# Mutations at the interface of an antibody Fv with a fimbrial protein

The only tryptophan in the target sequence, a fimbrial protein from Chitinimonas arctica, lay in a loop facing the light chain of a designed antibody Fv. All structures and binding outcomes described here are predictions, with no experimental measurements behind them.

Target sequence: MPTFGKTCIAQADTWVPLYTAGAGKAPTFNLNMVNCSAGVVTVGFAIGTAGVTNGDRLEFNTPLDPAGQISNVLERTGIQMSAGESIYVRASAANVVDARAYGYED

Starting Fv: VH: EVQLVQSGAEVKKPGSSVKVSCKASGGTLSYYTISWVRQAPGQGLEWMGVIQAGVGWTNYAQKFQGRVTITADESTSTAYMELSSLRSEDTAVYYCARKHLLQPTDHYWGQGTLVTVSS VL: NFMLTQPHSVSESPGKTVTISCTRSSGNIGLYEVQWYQQRPGSAPTTVIYENNKRPSGVPDRFSGSIDSSSNSASLTISGLKTEDEADYYCQSSDSEDSSKVFGGGTKLTVL

Predicted structure:
């Protein structure tokens, strides 16, 4: 499956756009987020239009354990979005969480 | 019971440094962010920086870059803010504030530490 | 870098409702969570709103927060005003470039 977007989240407590679906597209994708640090972080995931508002959040303040521990990864699969929507990701600390969305779109 | 207790008031000469402590009773720093905020007399709140000790992350306001250092000691549950090259404009009350990463309703402020910079 | 602009002062009578605005100069306010702080004279600040519209434990539900993307602003609304609500109120949000926090200039609320 091709990658729609990937990042190491560079801004703490900020919804970072990862991918915006083009006109006429209906993507189906998977999301993976991994905590690469030695401490607990929290993560968030949303689908929204020009920002994140109430109703857009699919994950918010979800804890990820330190790297090497059992719960250091968030994985969600089979997610659908509409044309003009964007994938947003968030972490409680900068530069320690990698995020990737991948799938296909028609 | 968790409280944030800051070190006592200080009087400093221009050109010196100050190091303010912020001790969290009854907990570890690994689940918290500790922010430092100051307030000059009669003025508003001014954000200085933040530490998340569990991941080793710090972030400083550009105004204070090069003069401020925020550190933490997990063994004593204490965060520190050091401000160097003090001048009279640095006279302010310095607050620490914490946010719990996993308990989002947990928002506490320290009592404040007055730092007076005078000759 | 950006600014958060608040009115310098607002006033209203006990029992009424007041709204304090906080306008962001650049960047979409919906991407950066807004906090609101209350500070009574001589006291440390306390948090009254976090994550745009949520209340910490112990904050009464007459305090509410909202975001308006079209005006790029946040609002703190206090209903059923009490004399104890007389304080300075600050909004805070994050910089788009470096995650630093910025406070608004503060609003003095007078309850007449």
């Amino acid at each position: 499956m091709p990658t729609f977007g990937k990042t190491c989240i560079a801004q703490a407590d900020t919804w970072v756009p990862l991918y915006t679906a083009g006109a006429g597209k209906a993507p189906t994708f998977n999301l993976n987020m991994v905590n690469c640090s030695a401490g607990v972080v929290t993560v968030g995931f949303a689908i929204g239009t020009a920002g994140v508002t109430n109703g857009d959040r699919l994950e918010f303040n979800t804890p990820l354990d330190p790297a090497g521990q059992i719960s250091n990864v968030l994985e969600r699969t089979g997610i659908q979005m509409s044309a003009g929507e964007s994938i947003y990701v968030r972490a409680s600390a900068a530069n320690v969480v990698d995020a990737r969305a991948y799938g296909y779109e028609d | 019971e968790v409280q944030l207790v800051q070190s006592g008031a200080e009087v400093k000469k221009p050109g010196s440094s100050v190091k303010v402590s912020c001790k969290a009773s009854g907990g570890t720093l690994s689940y918290y962010t500790i922010s430092w905020v100051r307030q000059a007399p009669g003025q508003g709140l001014e954000w200085m920086g933040v530490i998340q000790a569990g991941v080793g992350w710090t972030n400083y306001a550009q105004k204070f870059q090069g003069r401020v250092t925020i550190t933490a000691d997990e063994s004593t549950s204490t965060a520190y803010m050091e401000l160097s090259s003090l001048r009279s404009e640095d006279t302010a009350v310095y607050y620490c504030a914490r946010k719990h990463l996993l308990q989002p309703t947990d928002h506490y402020w320290g009592q404040g530490t007055l730092v007076t910079v005078s000759s | 870098n950006f600014m958060l602009t608040q009115p310098h002062s607002v006033s209203e009578s006990p029992g009424k409702t007041v709204t304090i605005s906080c306008t962001r100069s650049s960047g979409n306010i919906g991407l950066y969570e807004v906090q609101w702080y209350q500070q009574r004279p001589g006291s440390a600040p306390t948090t009254v709103i976090y994550e745009n519209n949520k209340r910490p434990s112990g904050v009464p539900d007459r305090f509410s927060g909202s975001i308006d993307s079209s005006s790029n602003s946040a609002s703190l609304t206090i209903s059923g005003l009490k004399t104890e609500d007389e304080a300075d109120y600050y909004c805070q949000s994050s910089d788009s470039e470096d995650s630093s926090k910025v406070f608004g200039g503060g609003t003095k609320l007078t309850v007449l």

Numbering is sequential along each chain, and antibody residues are labelled heavy or light. In the starting model, light L31 formed a backbone hydrogen bond with target W15, and light E33 paired with target R90. Heavy K99 and light K101 both made salt bridges to target D13, while heavy CDR2 lay against small target residues, including G39, V40, A93 and A94. Each mutant was made from, and compared with, the best design at that point, termed the parent.

## Heavy CDR3 and light CDR1

Heavy L101->Y was predicted to be strongly deleterious. The leucine had only grazed target V40, T42 and S92, and with tyrosine the complex could not be modelled reliably. The larger ring may not have fitted there, although no contacts were available to confirm this. The starting design remained the parent.

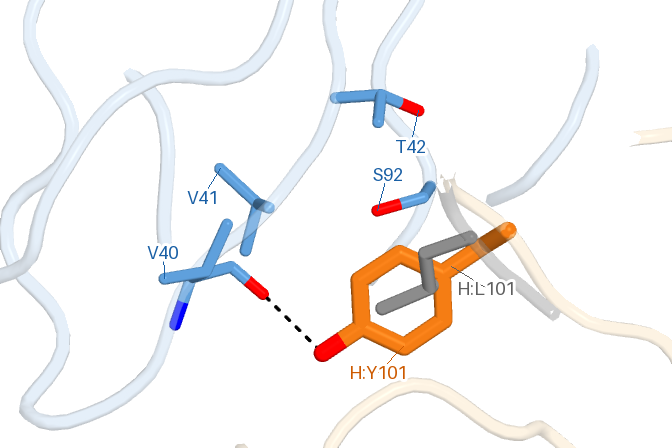
Heavy L101->Y, with the old side chain in gray, the new one in orange, and target V40, V41, T42 and S92 in blue. The close-ups each come from a single predicted structure, whose polar contacts are dashed; the text counts only contacts that most of the models share.

Light G30->L was expected to enhance affinity greatly, and the mutant became the parent. Whereas glycine had made marginal contact with target W15 and V52, leucine rested against target G51 and formed a backbone-to-backbone hydrogen bond with V52. Replacing the flexible glycine may have steadied the loop for this pairing. Elsewhere, light E33 gained a hydrogen bond to target W15. The salt bridge from heavy K99 to target D13 was lost, as was the packing of light L31 on target G51 and of light S99 on target Q11.

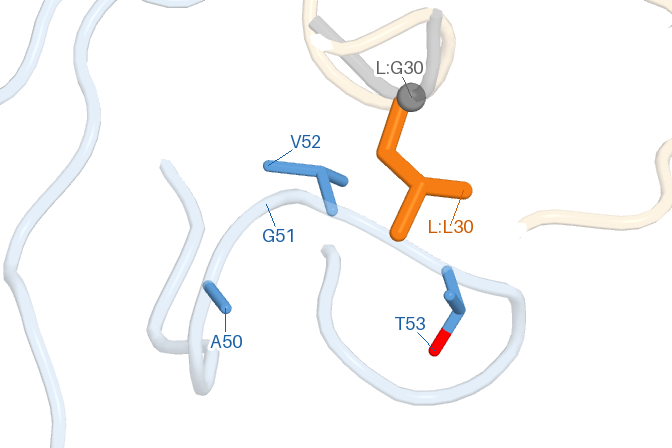
Light G30->L beside target A50, G51, V52 and T53.

Predicted affinity decreased with heavy K99->H + light E33->I, and the pair was not kept. The glutamate had bridged to target R90, hydrogen-bonded to W15 and lain against F60; isoleucine offered only nonpolar contact with the charged target residues D13 and R90. On the heavy chain, histidine gave up the lysine's faint contact with target D13. Loss of the glutamate's polar interactions seemed the likelier cause, but the mutations were not tested separately.

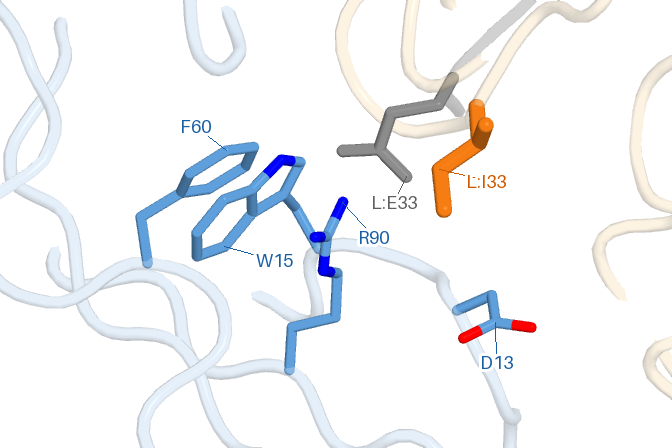
Light E33->I with target D13, W15, F60 and R90.

## The loops facing target G39, T14 and P63

The heavy G54->H mutant was inferior to the parent by the score and was set aside. This CDR2 glycine had formed a main-chain hydrogen bond with target G39, whereas histidine merely leaned on that residue. Glycine can adopt backbone angles that are unfavorable for other residues, and the bond may have depended on that freedom.

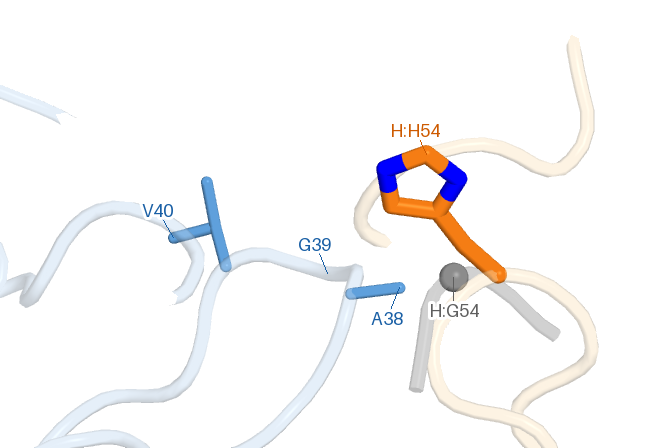
Heavy G54->H near target A38, G39 and V40.

Light Y32->F was predicted to be neutral, so the parent kept its tyrosine. Either ring at this CDR1 position lay against target T14, suggesting that the tyrosine hydroxyl contributed little.

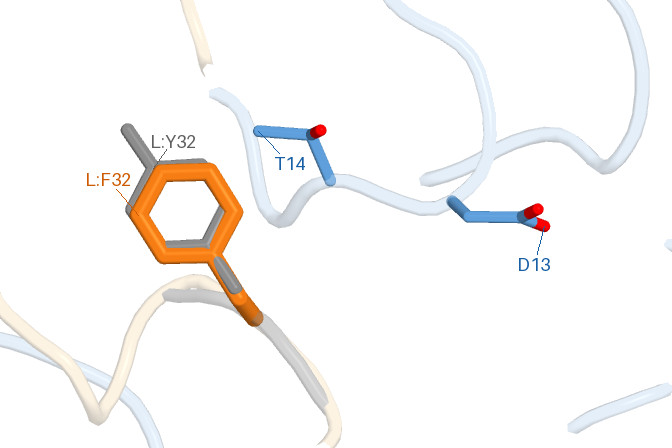
Light Y32->F next to target D13 and T14.

Heavy L102->H, in CDR3, was predicted to be beneficial and was carried forward. Histidine sat against target P63, as leucine had. The neighboring heavy L101 now packed against target V40, while light S96 lost a backbone hydrogen bond to target Q11. A flat ring may suit the proline surface, or the benefit may have come through better seating of heavy L101; the contacts did not settle the matter.

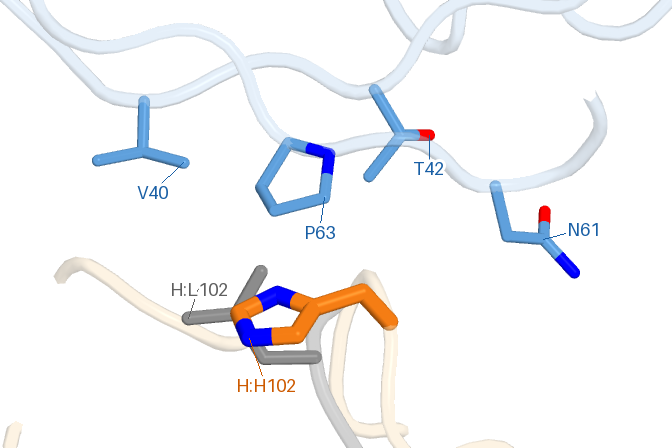
Heavy L102->H with target V40, T42, N61 and P63.

Heavy G54->L was expected to reduce affinity sharply and was discarded. The main-chain hydrogen bond to target G39 disappeared, and the Fv adopted a different pose in which the leucine met target G22. Both a polar and a nonpolar replacement had now broken this bond, which implied a constraint of space or backbone geometry.

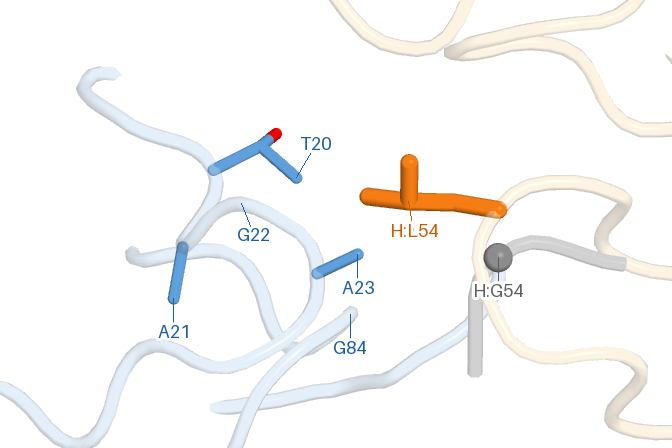
Heavy L54 from the G54->L mutant, with the parent overlaid on the new pose, near target T20, A21, G22, A23 and G84.

The combination heavy V55->F + light Y32->P was predicted to be severely damaging, leaving the parent unchanged. The valine had contacted target S37, G39 and V96, and the tyrosine target T14, but the mutant yielded no dependable binding pose. Phenylalanine may have crowded heavy CDR2, or proline may have distorted light CDR1. Neither could be singled out.

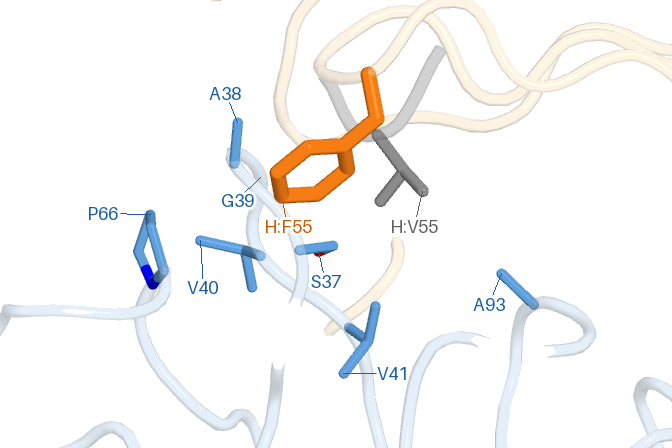
Heavy V55->F, with the mutant overlaid on the parent's pose, among target S37, A38, G39, V40, V41, P66 and A93.

## In and around the two CDR3 loops

With light S94->V + light S96->G, predicted affinity increased, and both mutations entered the parent. Valine brushed target A12, D13 and T14, where serine had reached only D13. Glycine kept the other serine's tenuous contacts with target Q11 and T14. The clearest change lay in CDR1, where light L31 gained packing against target W15. The effect may therefore have been indirect, and it could not be assigned to either mutation alone.

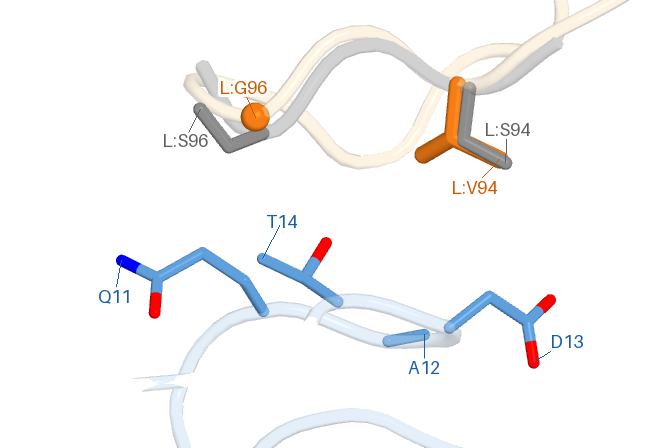
Light S94->V + light S96->G along target Q11, A12, D13 and T14.

Heavy H102->Y left predicted affinity essentially unchanged and was not adopted. The larger ring retained target P63 and also reached T42 and N61. Heavy Q52 gained a hydrogen bond to target S92, but light K101 lost its salt bridge with target D13, so the gains and the loss may have cancelled.

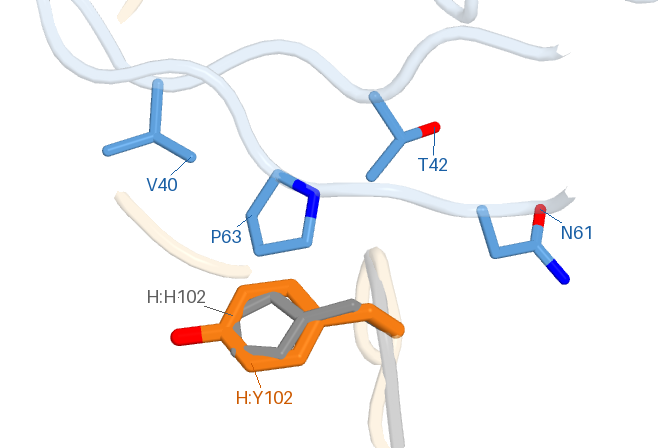
Heavy H102->Y beside target V40, T42, N61 and P63.

Heavy K99->R + heavy H102->R was predicted to be tolerated, without improving on the parent, which was retained. Heavy R99 lightly touched target D13, T42, N61 and S92, whereas the lysine had no persistent partner. Heavy R102 kept the contact with target P63, added V40 and formed a salt bridge with D65. Heavy Q52, heavy L101 and light L30 gained contacts with target S92, T42 and V52, respectively, while light L31 no longer packed against target W15. That loss, or the cost of stripping water from the arginines, may have offset the new interactions.

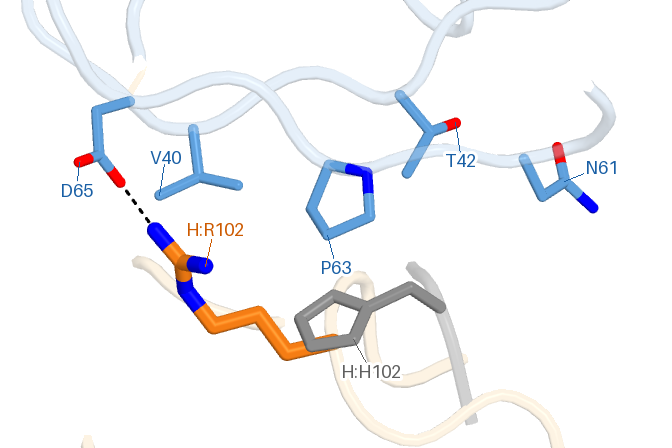
Heavy H102->R with target V40, T42, N61, P63 and D65.

Light S99->M was far inferior by the score and was dropped. Serine had nestled against target A12 and hydrogen-bonded to its backbone. Methionine spread across target Q11, A12 and A94 but lacked the bond. Broader nonpolar contact apparently could not substitute for a small, well-placed hydrogen-bonding residue.

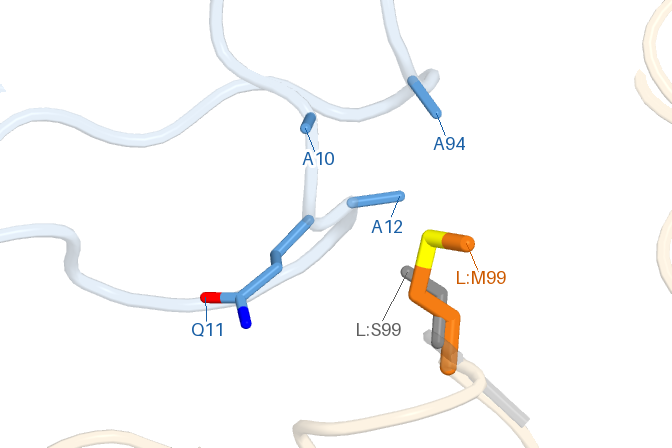
Light S99->M among target A10, Q11, A12 and A94.

Heavy L101->N + light Y32->Q was expected to reduce affinity, and the parent stood. Asparagine gave up the leucine's packing against target V40 and only skimmed T42. In light CDR1, glutamine preserved the contact with target T14 and added a hydrogen bond to it. Heavy Q52 switched its hydrogen bond from the backbone of target V40 to that of S92, heavy V55 reached target V41, and light K101 lost its pairing with target D13. The loss of a hydrophobic contact was a plausible cause, although it was not isolated.

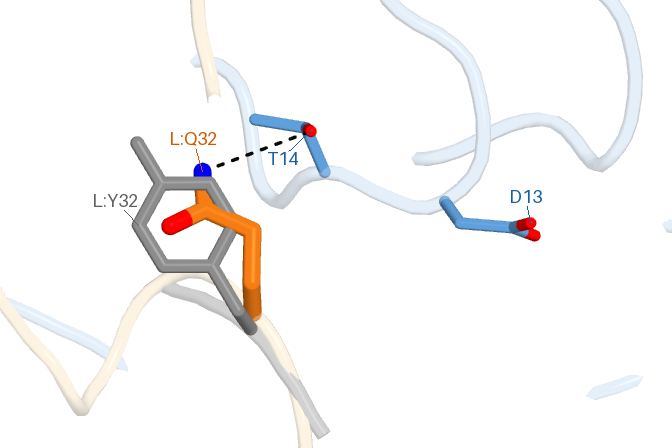
Light Y32->Q beside target D13 and T14.

Predicted affinity decreased steeply for heavy L101->D, which was rejected. Leucine had lain against target V40, whereas the aspartate mutant could not be placed on the target with confidence. A charge beside this nonpolar residue would probably be costly. Together with the tyrosine and asparagine mutants, the result suggested a preference for a medium-sized aliphatic side chain.

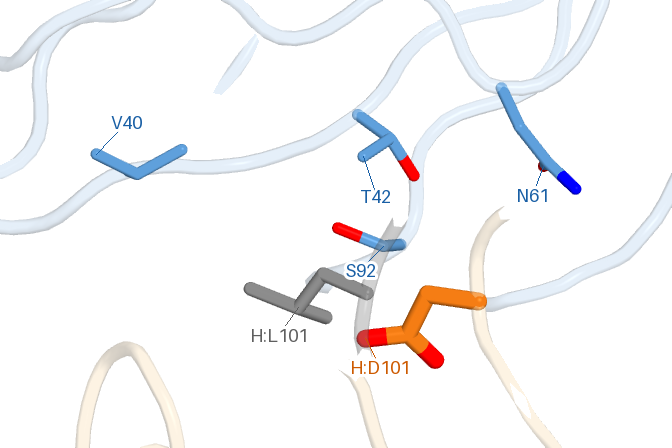
Heavy L101->D with target V40, T42, N61 and S92.

## Light CDR1 and heavy CDR2

Light L30->I was predicted to be deleterious, and leucine was kept. Both isomers lay against target G51 and T53 and made the backbone hydrogen bond with V52, so the contacts did not explain the difference. Isoleucine branches closer to the main chain, which may have strained the loop.

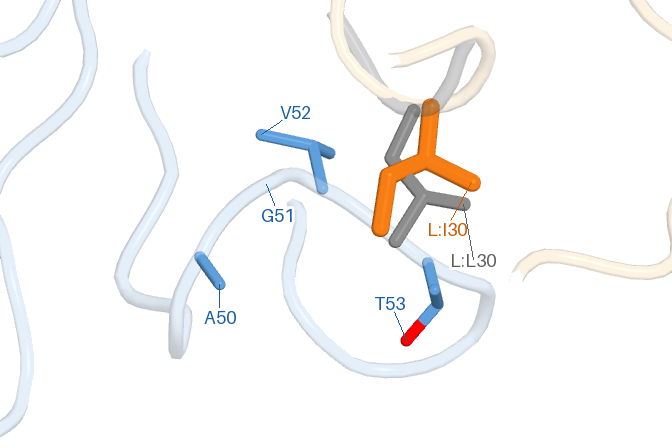
Light L30->I alongside target A50, G51, V52 and T53.

Heavy V55->T + heavy W57->F was expected to reduce affinity greatly and was not carried forward. Threonine kept the valine's contact with target G39 but lost S37. Tryptophan had covered target A12, A93 and A94, of which phenylalanine reached only A94. The broad indole seemed well suited to spanning alanines from two target loops, although the added polarity at heavy position 55 could also have contributed.

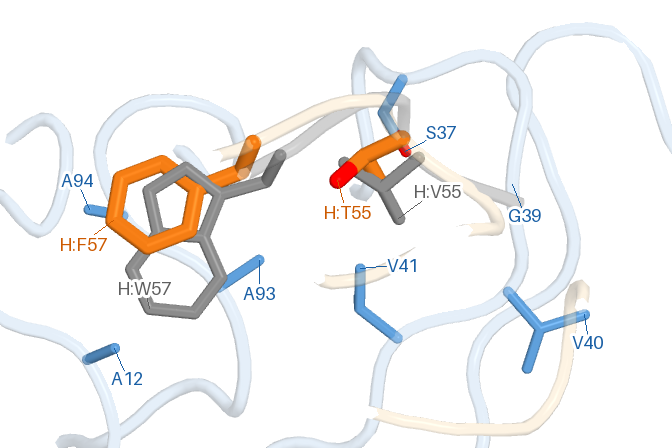
Heavy V55->T + heavy W57->F with target A12, S37, G39, V40, V41, A93 and A94.

## The interface as a whole

The best design carried heavy L102->H + light G30->L + light S94->V + light S96->G. It was far superior to the starting Fv by the score, and its interface was modelled with confidence.

Final Fv: VH: EVQLVQSGAEVKKPGSSVKVSCKASGGTLSYYTISWVRQAPGQGLEWMGVIQAGVGWTNYAQKFQGRVTITADESTSTAYMELSSLRSEDTAVYYCARKHLHQPTDHYWGQGTLVTVSS VL: NFMLTQPHSVSESPGKTVTISCTRSSGNILLYEVQWYQQRPGSAPTTVIYENNKRPSGVPDRFSGSIDSSSNSASLTISGLKTEDEADYYCQSVDGEDSSKVFGGGTKLTVL

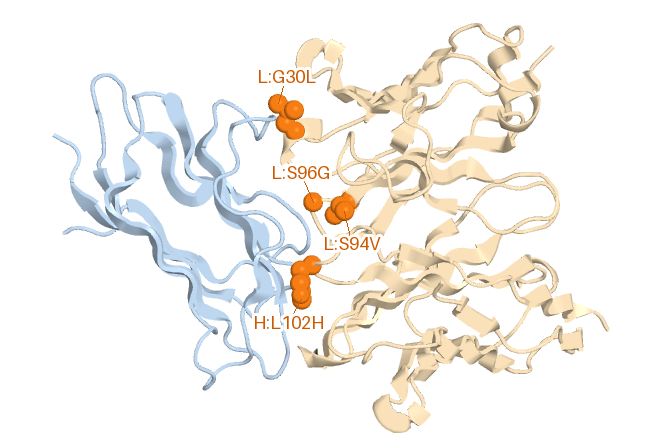
The whole final complex, with the target in pale blue, the Fv in pale orange, and the side chains that differ from the start as orange spheres.

The predictions favored a binder that hydrogen-bonded to the backbone of the target's loops and fitted closely around their small residues. On the light chain, this meant leucine at position 30 against target G51 to T53, light L31 against target W15, and serine at position 99 beside target A12. Light E33 and K101 complemented the charges of target R90 and D13. Either tyrosine or phenylalanine served at light position 32, and light V94 and G96 were favored as a pair.

On the heavy chain, the models preferred glycine at position 54 against target G39 and leucine at 101 against target V40. Heavy V55 and W57 supplied nonpolar packing, although they were varied only in double mutants. Heavy position 102, over target P63, was more permissive: histidine surpassed leucine, and tyrosine was comparable to histidine, as was arginine when accompanied by heavy K99->R.

The predictions argued against bulk at heavy 54 or light 99, tyrosine or aspartate at heavy 101, and isoleucine at light 30. Less certainly, they also disfavored removing the light E33 charge or shrinking heavy W57. Additional contacts did not reliably raise predicted affinity, particularly when an existing hydrogen bond to the target backbone was given up.